Biochemist: The target is UPF0225 protein FPB0191_00948, from Gammaproteobacteria.

Target sequence: MKKNIDLCPCCSQQKYTECCQPYHLWQKNAPTAEKLMRSRYSAYALRNVEYLIKTWHPKTLPRKLAEEISEAKWIDLTIHKSWDSQEQNEAFVEFTARFRNTSGKAQKMHEISRFIKQGDHWFYVDGIIE

Starting nanobody sequence: EVQLVESGGGLVQPGGSLTLSCAASGFTLSDYLMAWYRQAPGKKRELVAYIALLGDAIYMKSVKGRFTISRDNAKNSVYLQMNSLRAEDTAVYYCAANRPARLTAYWGQGTLVTVSS

In silico complex, binder last:
């Protein structure tokens, strides 16, 4: 088990206070879909449900997100790539995350997540997991 | 019991067309993001296209303009129309149903598409 509790859960190797915390405290908006994805991963790891709700697109937000969120314990994140779609305000991020389910068994998930920008804010829309 | 059953694969010449079907049972298809993946020999499985809950279709660059994903909620089925097929499209195609917030993915068994002259 890692002893460095000051590091950001998003695996950027930066301190949380200098990485995702400013986004979680609403001090600034994530400037890219990749930064939003990292900040949302940190929010899952820290159980910051409010941040997840507020950065989820209203049309795709699950009605009872707090009840639907997996109880997984997130281990790490590897971002593989990000790209823009042919539309200016849409972007994708492909990543793998490791987690432990309630049985304690380590597992992987792979997701391609879709984000849209509306005004100065990026929102998570949906994603496909493997 | 949740099942996804793919059909419609086969041998086709370059430039040809095929329609893949995926019939779902044991759940309501409209509650899920529905996707097609493919896995070519010696390669990792890759996303091809998905259709979101609100009905918008998203395509990966390699298939955009050639493939069309659609959903028929009354038949609890999803389809992949593949046109202008190329040898690079040869793969086993898998249907998947996703609810990412619950880390839930269901998979079909796959249907083989071979594009060869």
């Amino acid at each position: 088990m890692k002893k460095n509790i000051d590091l950001c859960p998003c695996c950027s190797q930066q301190k949380y206070t200098e990485c995702c915390q400013p986004y979680h405290l609403w001090q600034k908006n994530a400037p890219t879909a990749e930064k939003l994805m990292r900040s949302r991963y940190s929010a899952y790891a820290l159980r910051n449900v409010e941040y997840l709700i507020k950065t989820w697109h209203p049309k795709t937000l699950p009605r009872k997100l707090a009840e639907e969120i997996s109880e997984a314990k997130w281990i790490d994140l590897t971002i593989h790539k990000s790209w823009d779609s042919q539309e200016q305000n849409e972007a994708f991020v492909e990543f793998t995350a490791r987690f432990r389910n309630t049985s304690g068994k380590a597992q992987k998930m792979h997701e391609i997540s879709r984000f849209i920008k509306q005004g100065d804010h990026w929102f998570y829309v949906d994603g496909i997991i493997e | 019991e949740v099942q996804l059953v793919e059909s419609g694969g086969g041998l086709v010449q370059p430039g040809g067309s095929l329609t893949l079907s995926c019939a779902a049972s044991g759940f309501t298809l409209s509650d899920y993001l529905m996707a097609w993946y493919r896995q070519a020999p010696g390669k990792k499985r890759e996303l091809v296209a998905y259709i979101a809950l609100l009905g918008d279709a998203i395509y990966m660059k390699s298939v955009k303009g050639r493939f069309t994903i659609s959903r028929d909620n009354a038949k609890n089925s999803v389809y992949l129309q593949m046109n202008s097929l190329r040898a690079e499209d040869t793969a086993v195609y898998y249907c998947a149903a996703n609810r990412p917030a619950r880390l839930t993915a269901y998979w079909g068994q796959g249907t083989l598409v071979t594009v060869s002259s």

Structural biologist: All the structures and binding outcomes we discuss are computed predictions, not laboratory measurements.

Biochemist: With each chain numbered sequentially, what do L33Q in the binder's CDR1 and A52H in CDR2 do?

Structural biologist: They are predicted to diminish binding greatly. Binder L33 rests against target D126, while A52 only grazes target R114 and D126. The variant cannot be placed reliably, so its contacts are unknown, and the start remains the running best.

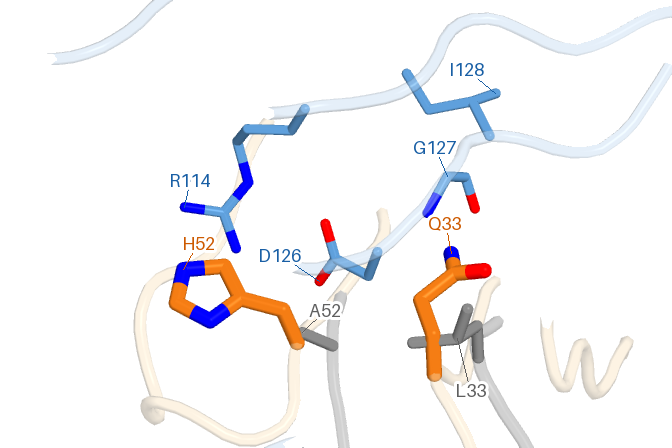
L33Q and A52H near target R114, D126 and I128, with old side chains gray, new ones orange and target residues blue. In every panel, a dashed line is a polar contact in that particular model; the text goes by what most predictions agree on, which may be fewer bonds.

Biochemist: What about A101R in CDR3?

Structural biologist: It comes out ahead in the prediction and is carried forward. Alanine's backbone hydrogen-bonds to that of target S70. Arginine instead lies against target P62 and forms a salt bridge with E68, in a target helix. Its reach and charge probably outweigh the loss of the backbone bond and of binder R102's packing against E68.

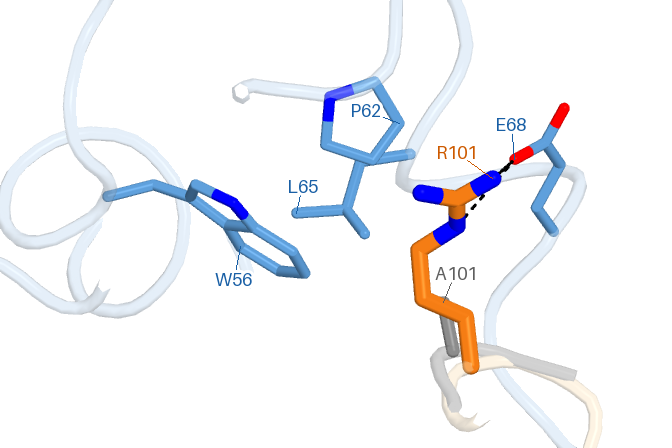
A101R with target W56, P62, L65 and E68.

Biochemist: And D56G with I58H in CDR2?

Structural biologist: That design is far inferior by the score. Binder D56 pairs with the positive charge of target R114, and I58 sits against F92 and R114 on the target's strands. No dependable complex emerges, perhaps because both the charge pairing and a hydrophobic side chain are removed.

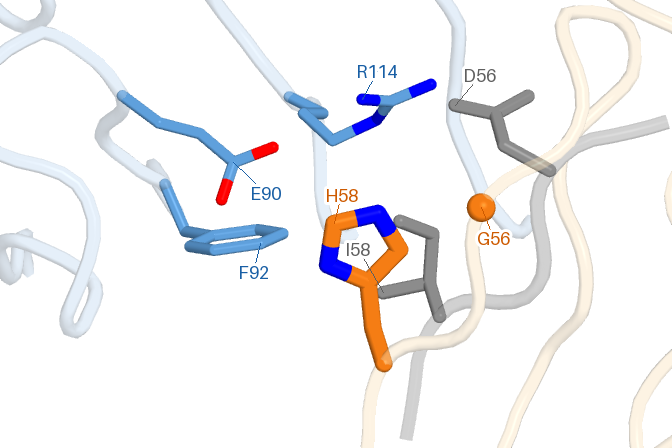
D56G and I58H beside target E90, F92 and R114.

Biochemist: How do Y50W in CDR2 and N98I in CDR3 fare?

Structural biologist: They are predicted to be strongly deleterious. Binder Y50 hydrogen-bonds to target R114 and D126 and touches I128. Binder N98 lies along target I128 and I129, hydrogen-bonding to the latter's backbone. Tryptophan lacks the hydroxyl and isoleucine the amide, so either could be why the binding geometry becomes uncertain.

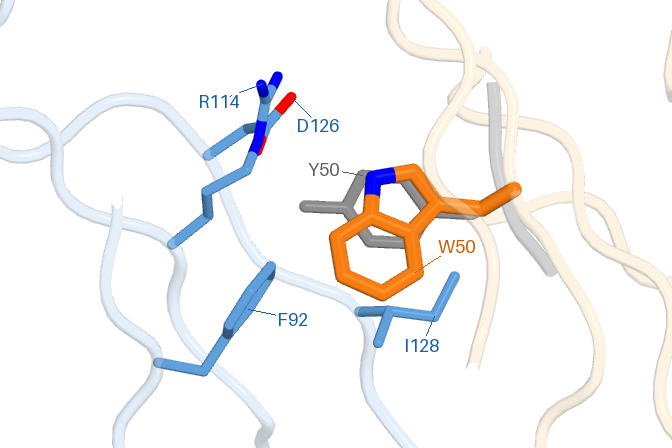
Y50W with target F92, R114, D126 and I128.

Biochemist: What happens with I58W and N98W?

Structural biologist: The pair falls far behind in the prediction. Large rings replace the isoleucine beside target F92 and the asparagine bonded to target I129. Without a trustworthy model of the complex, I cannot distinguish crowding from lost hydrogen bonding.

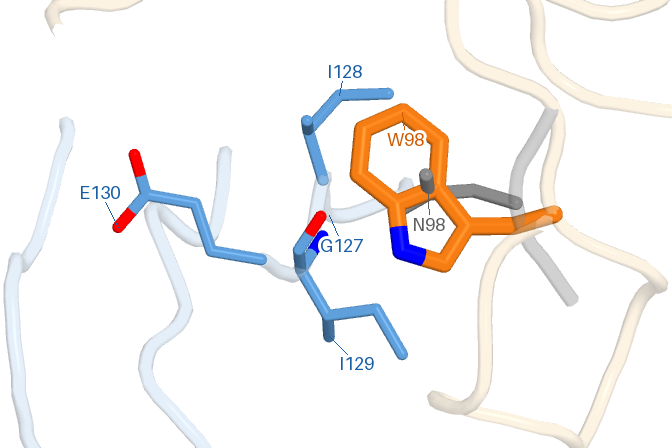
N98W laid onto the earlier design's pose, near target I128, I129 and E130.

Biochemist: And D56Y with N98M?

Structural biologist: These are predicted to diminish binding sharply. Tyrosine lacks aspartate's charge for target R114, and methionine cannot reproduce the amide's bond to target I129. Both losses may matter, though the new contacts are unresolved.

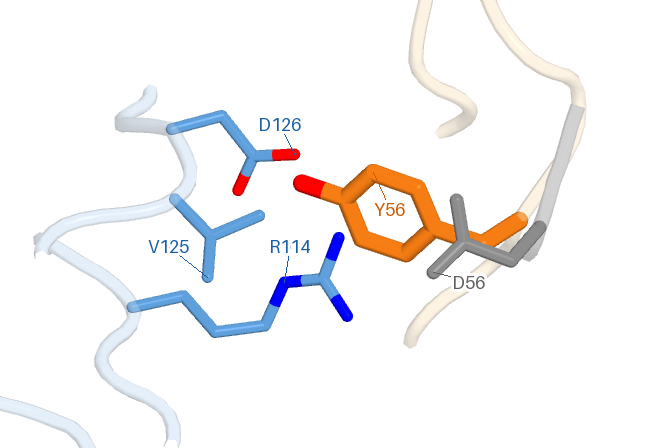
D56Y overlaid on the earlier design's pose, near target R114, V125 and D126.

Biochemist: What if Y50W comes with I58N?

Structural biologist: By the score, that is greatly inferior. Both original residues touch target R114, so the pair may disturb its polar and nonpolar partners together. The nanobody has no convincing placement.

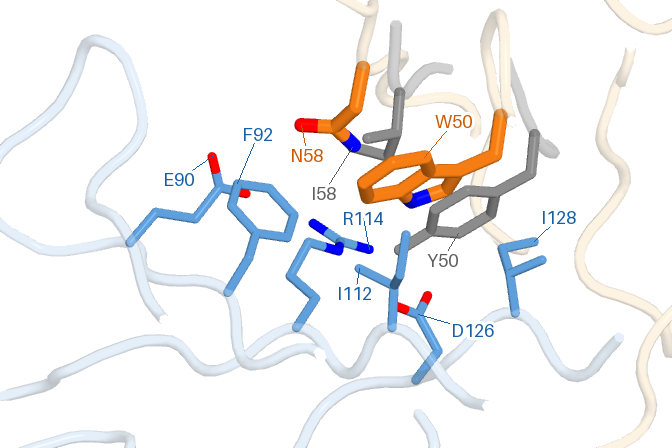
Y50W and I58N among target F92, R114, D126 and I128.

Biochemist: How about L33N with Y50M?

Structural biologist: The combination is predicted to be highly deleterious. In the running best, binder L33 contacts target D126 and I128. Asparagine offers less nonpolar surface, and methionine lacks tyrosine's hydroxyl for target R114 and D126. These are plausible costs, but there is no reliable structure to check them against.

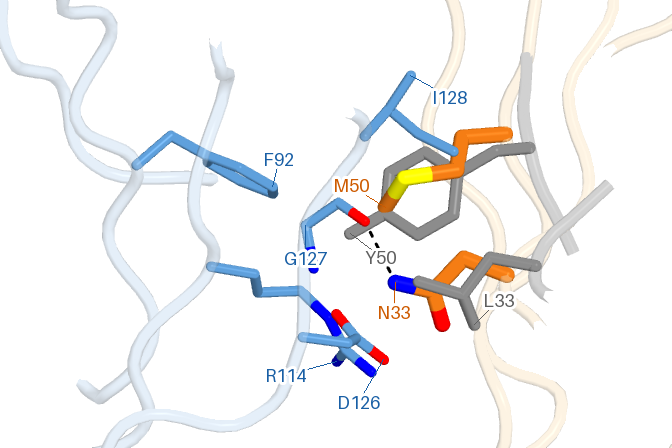
L33N and Y50M near target R114, D126 and I128.

Biochemist: What do Y50K and L54A do?

Structural biologist: They come out far behind in the prediction, with no settled arrangement. Lysine would bring positive charge near target R114, while alanine shortens a CDR2 side chain that leans on target K59 and T60. Repulsion, lost packing or both could be responsible.

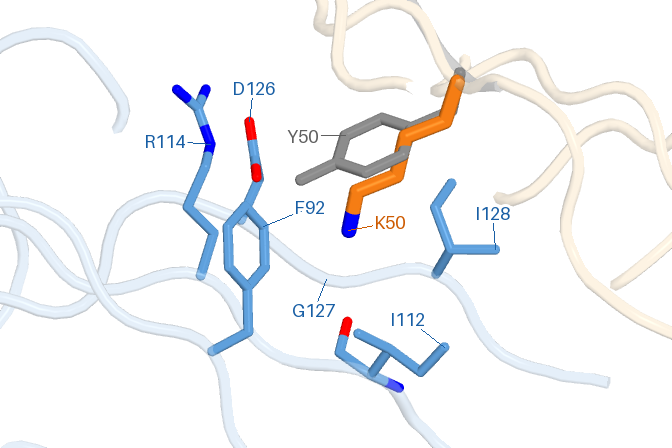
Y50K laid onto the earlier design's pose, near target R114, D126 and I128.

Biochemist: And Y50F alone?

Structural biologist: It is predicted to diminish binding. The ring still meets target I128, but the hydrogen bonds to target R114 and D126 disappear, and binder L33 loses touch with I128. Because only the hydroxyl is removed, this is the clearest evidence that its polar contacts contribute.

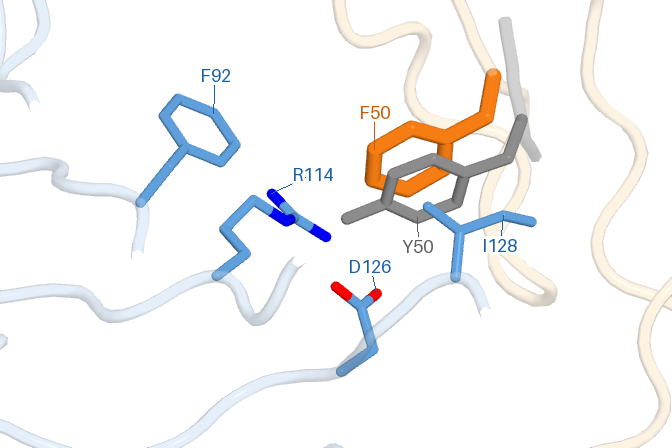
Y50F beside target F92, R114, D126 and I128.

Biochemist: What about L33D by itself?

Structural biologist: This substitution is far inferior by the score. Leucine lies against target D126 and I128, whereas the aspartate variant has no credible docking. Losing hydrophobic surface and placing a negative charge beside D126 are likely causes.

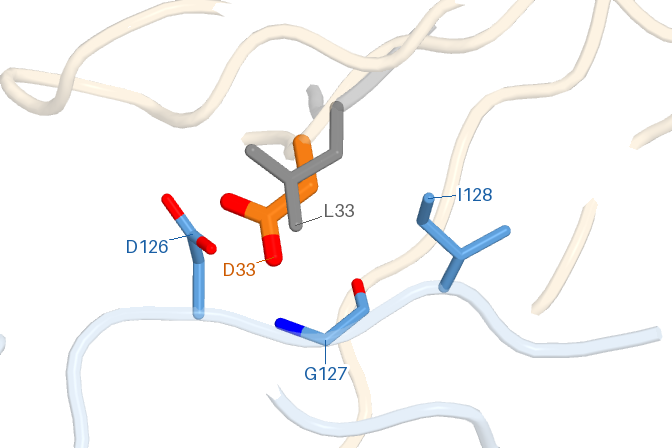
L33D with target D126, G127 and I128.

Biochemist: How do R99H and R101V in CDR3 compare with the running best?

Structural biologist: They are predicted to boost binding, and both are kept. Binder R99 has no stable target contact in that design, and histidine only brushes target E68. Valine gives up arginine's salt bridge but nestles against target P62, L65 and E68. This patch may suit a compact hydrophobic group, although the gain belongs to the pair.

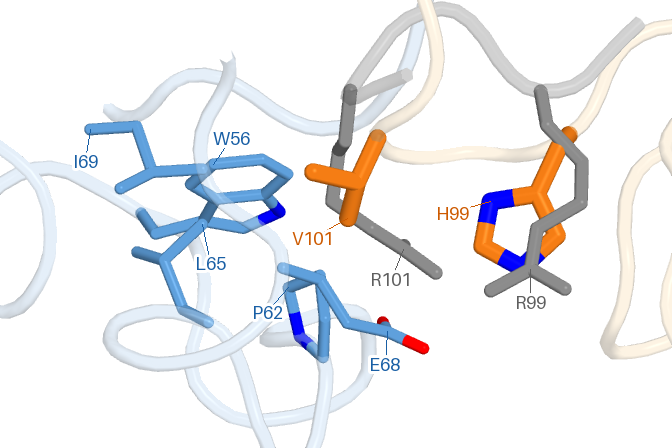
R99H and R101V near target P62, L65 and E68.

Biochemist: What follows from L33R with Y50D?

Structural biologist: That design lands far behind in the prediction. Arginine might seem to complement target D126, and aspartate target R114, yet no well-defined complex results. Opposite charges apparently do not make up for the packing and hydrogen bonds of leucine and tyrosine.

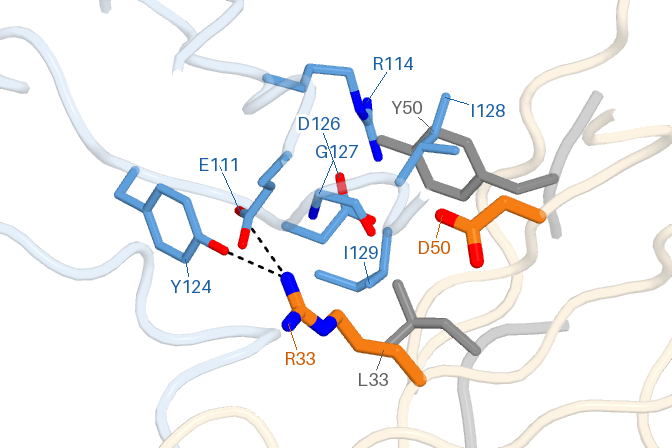
L33R and Y50D among target R114, D126 and I128.

Biochemist: And Y50S with N98F?

Structural biologist: Together they are predicted to be deleterious. Serine still touches target I128 but loses tyrosine's bonds to R114 and D126. Phenylalanine meets target I129 without the backbone bond or the I128 contact. The nanobody shifts: its L33, A52 and L53 gain contacts with target G127, D126 and T60, respectively, while its L33, A35 and Y37 leave target I128. The new contacts seem insufficient compensation.

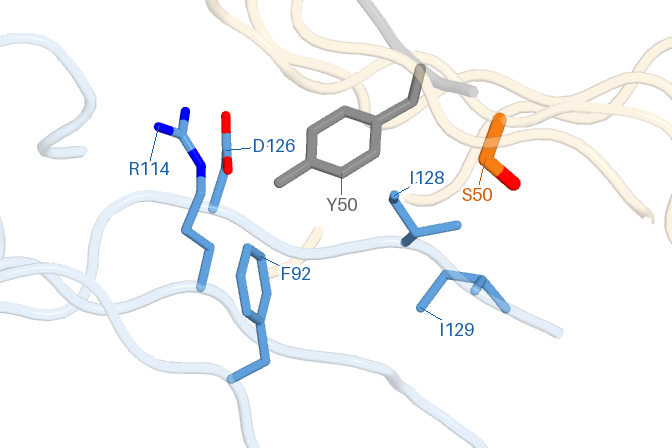
Y50S with target R114, D126, I128 and I129.

Biochemist: What about L29F in CDR1 with A57K in CDR2?

Structural biologist: The design is superior by the score and becomes the running best. Neither position contacts the target consistently, before or after. Binder D56 gains packing against target R114, so a subtle loop adjustment is possible, but the contacts do not establish a cause.

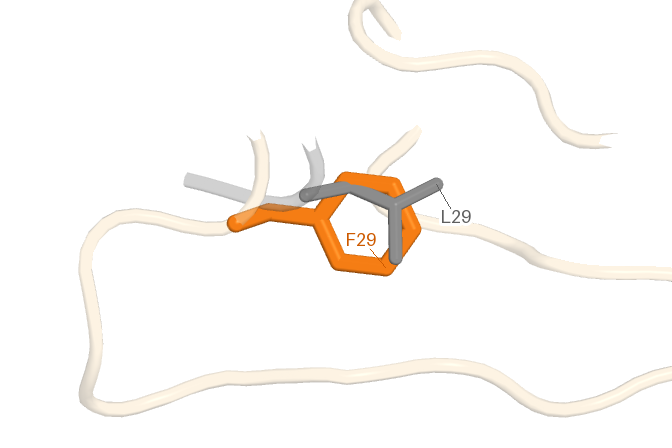
L29F, with no target residue close enough to be drawn.

Biochemist: How do Y50V and I58D fare?

Structural biologist: They are predicted to diminish binding severely, leaving the nanobody's placement uncertain. Valine cannot supply tyrosine's hydrogen bonds to target R114 and D126, and aspartate probably suits target F92 less well than isoleucine does.

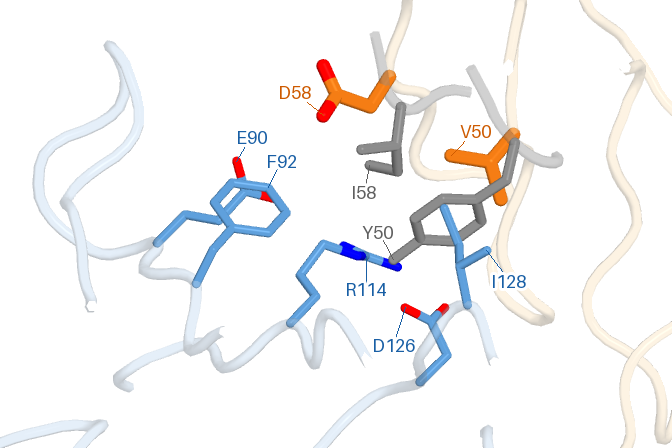
Y50V and I58D near target F92, R114, D126 and I128.

Biochemist: Which design ranks highest overall?

Structural biologist: The one carrying L29F, A57K, R99H and A101V relative to the start. It comes out far ahead of the start in the prediction, with a confidently modelled interface.

Its sequence: EVQLVESGGGLVQPGGSLTLSCAASGFTFSDYLMAWYRQAPGKKRELVAYIALLGDKIYMKSVKGRFTISRDNAKNSVYLQMNSLRAEDTAVYYCAANHPVRLTAYWGQGTLVTVSS

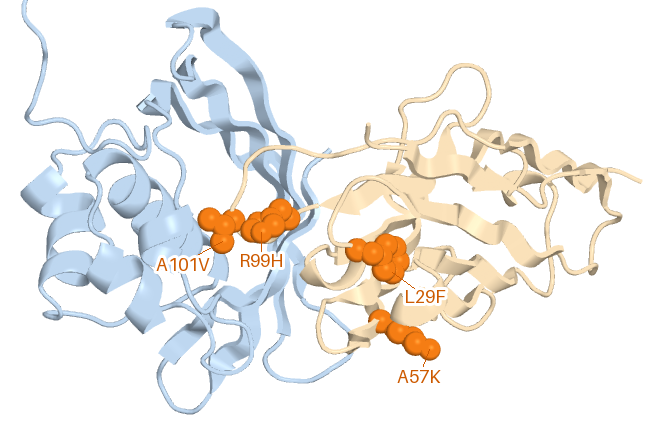
The whole final complex, with the target pale blue, the binder pale orange and side chains that differ from the start as orange spheres.

Biochemist: So what does this target want from a binder?

Structural biologist: The predictions favor hydrophobic packing combined with well-placed polar groups along the target's strands. That means binder Y50 hydrogen-bonding to target R114 and D126, an acidic D56 for target R114, and a nonpolar I58 for target F92. Binder L33 rests on target D126, binder A35 and L47 cover target I128, and binder N98 bonds to the backbone of target I129. Among these, only positions 33 and 50 have single substitutions to support them.

In CDR3, they favor V101 against target P62, L65 and E68, a positive R102 for E68, and a hydrophobic L103 against target W74 and F99. Framework Y37, R45 and W107 meet target E130. Binder F29, K57 and H99 are worth retaining, though their separate roles are unclear.

The predictions argue against aspartate at binder position 33 and against removing the Y50 hydroxyl. They also disfavor every tested pair that replaces binder L33, Y50, D56, I58 or N98, even where the new charges look complementary.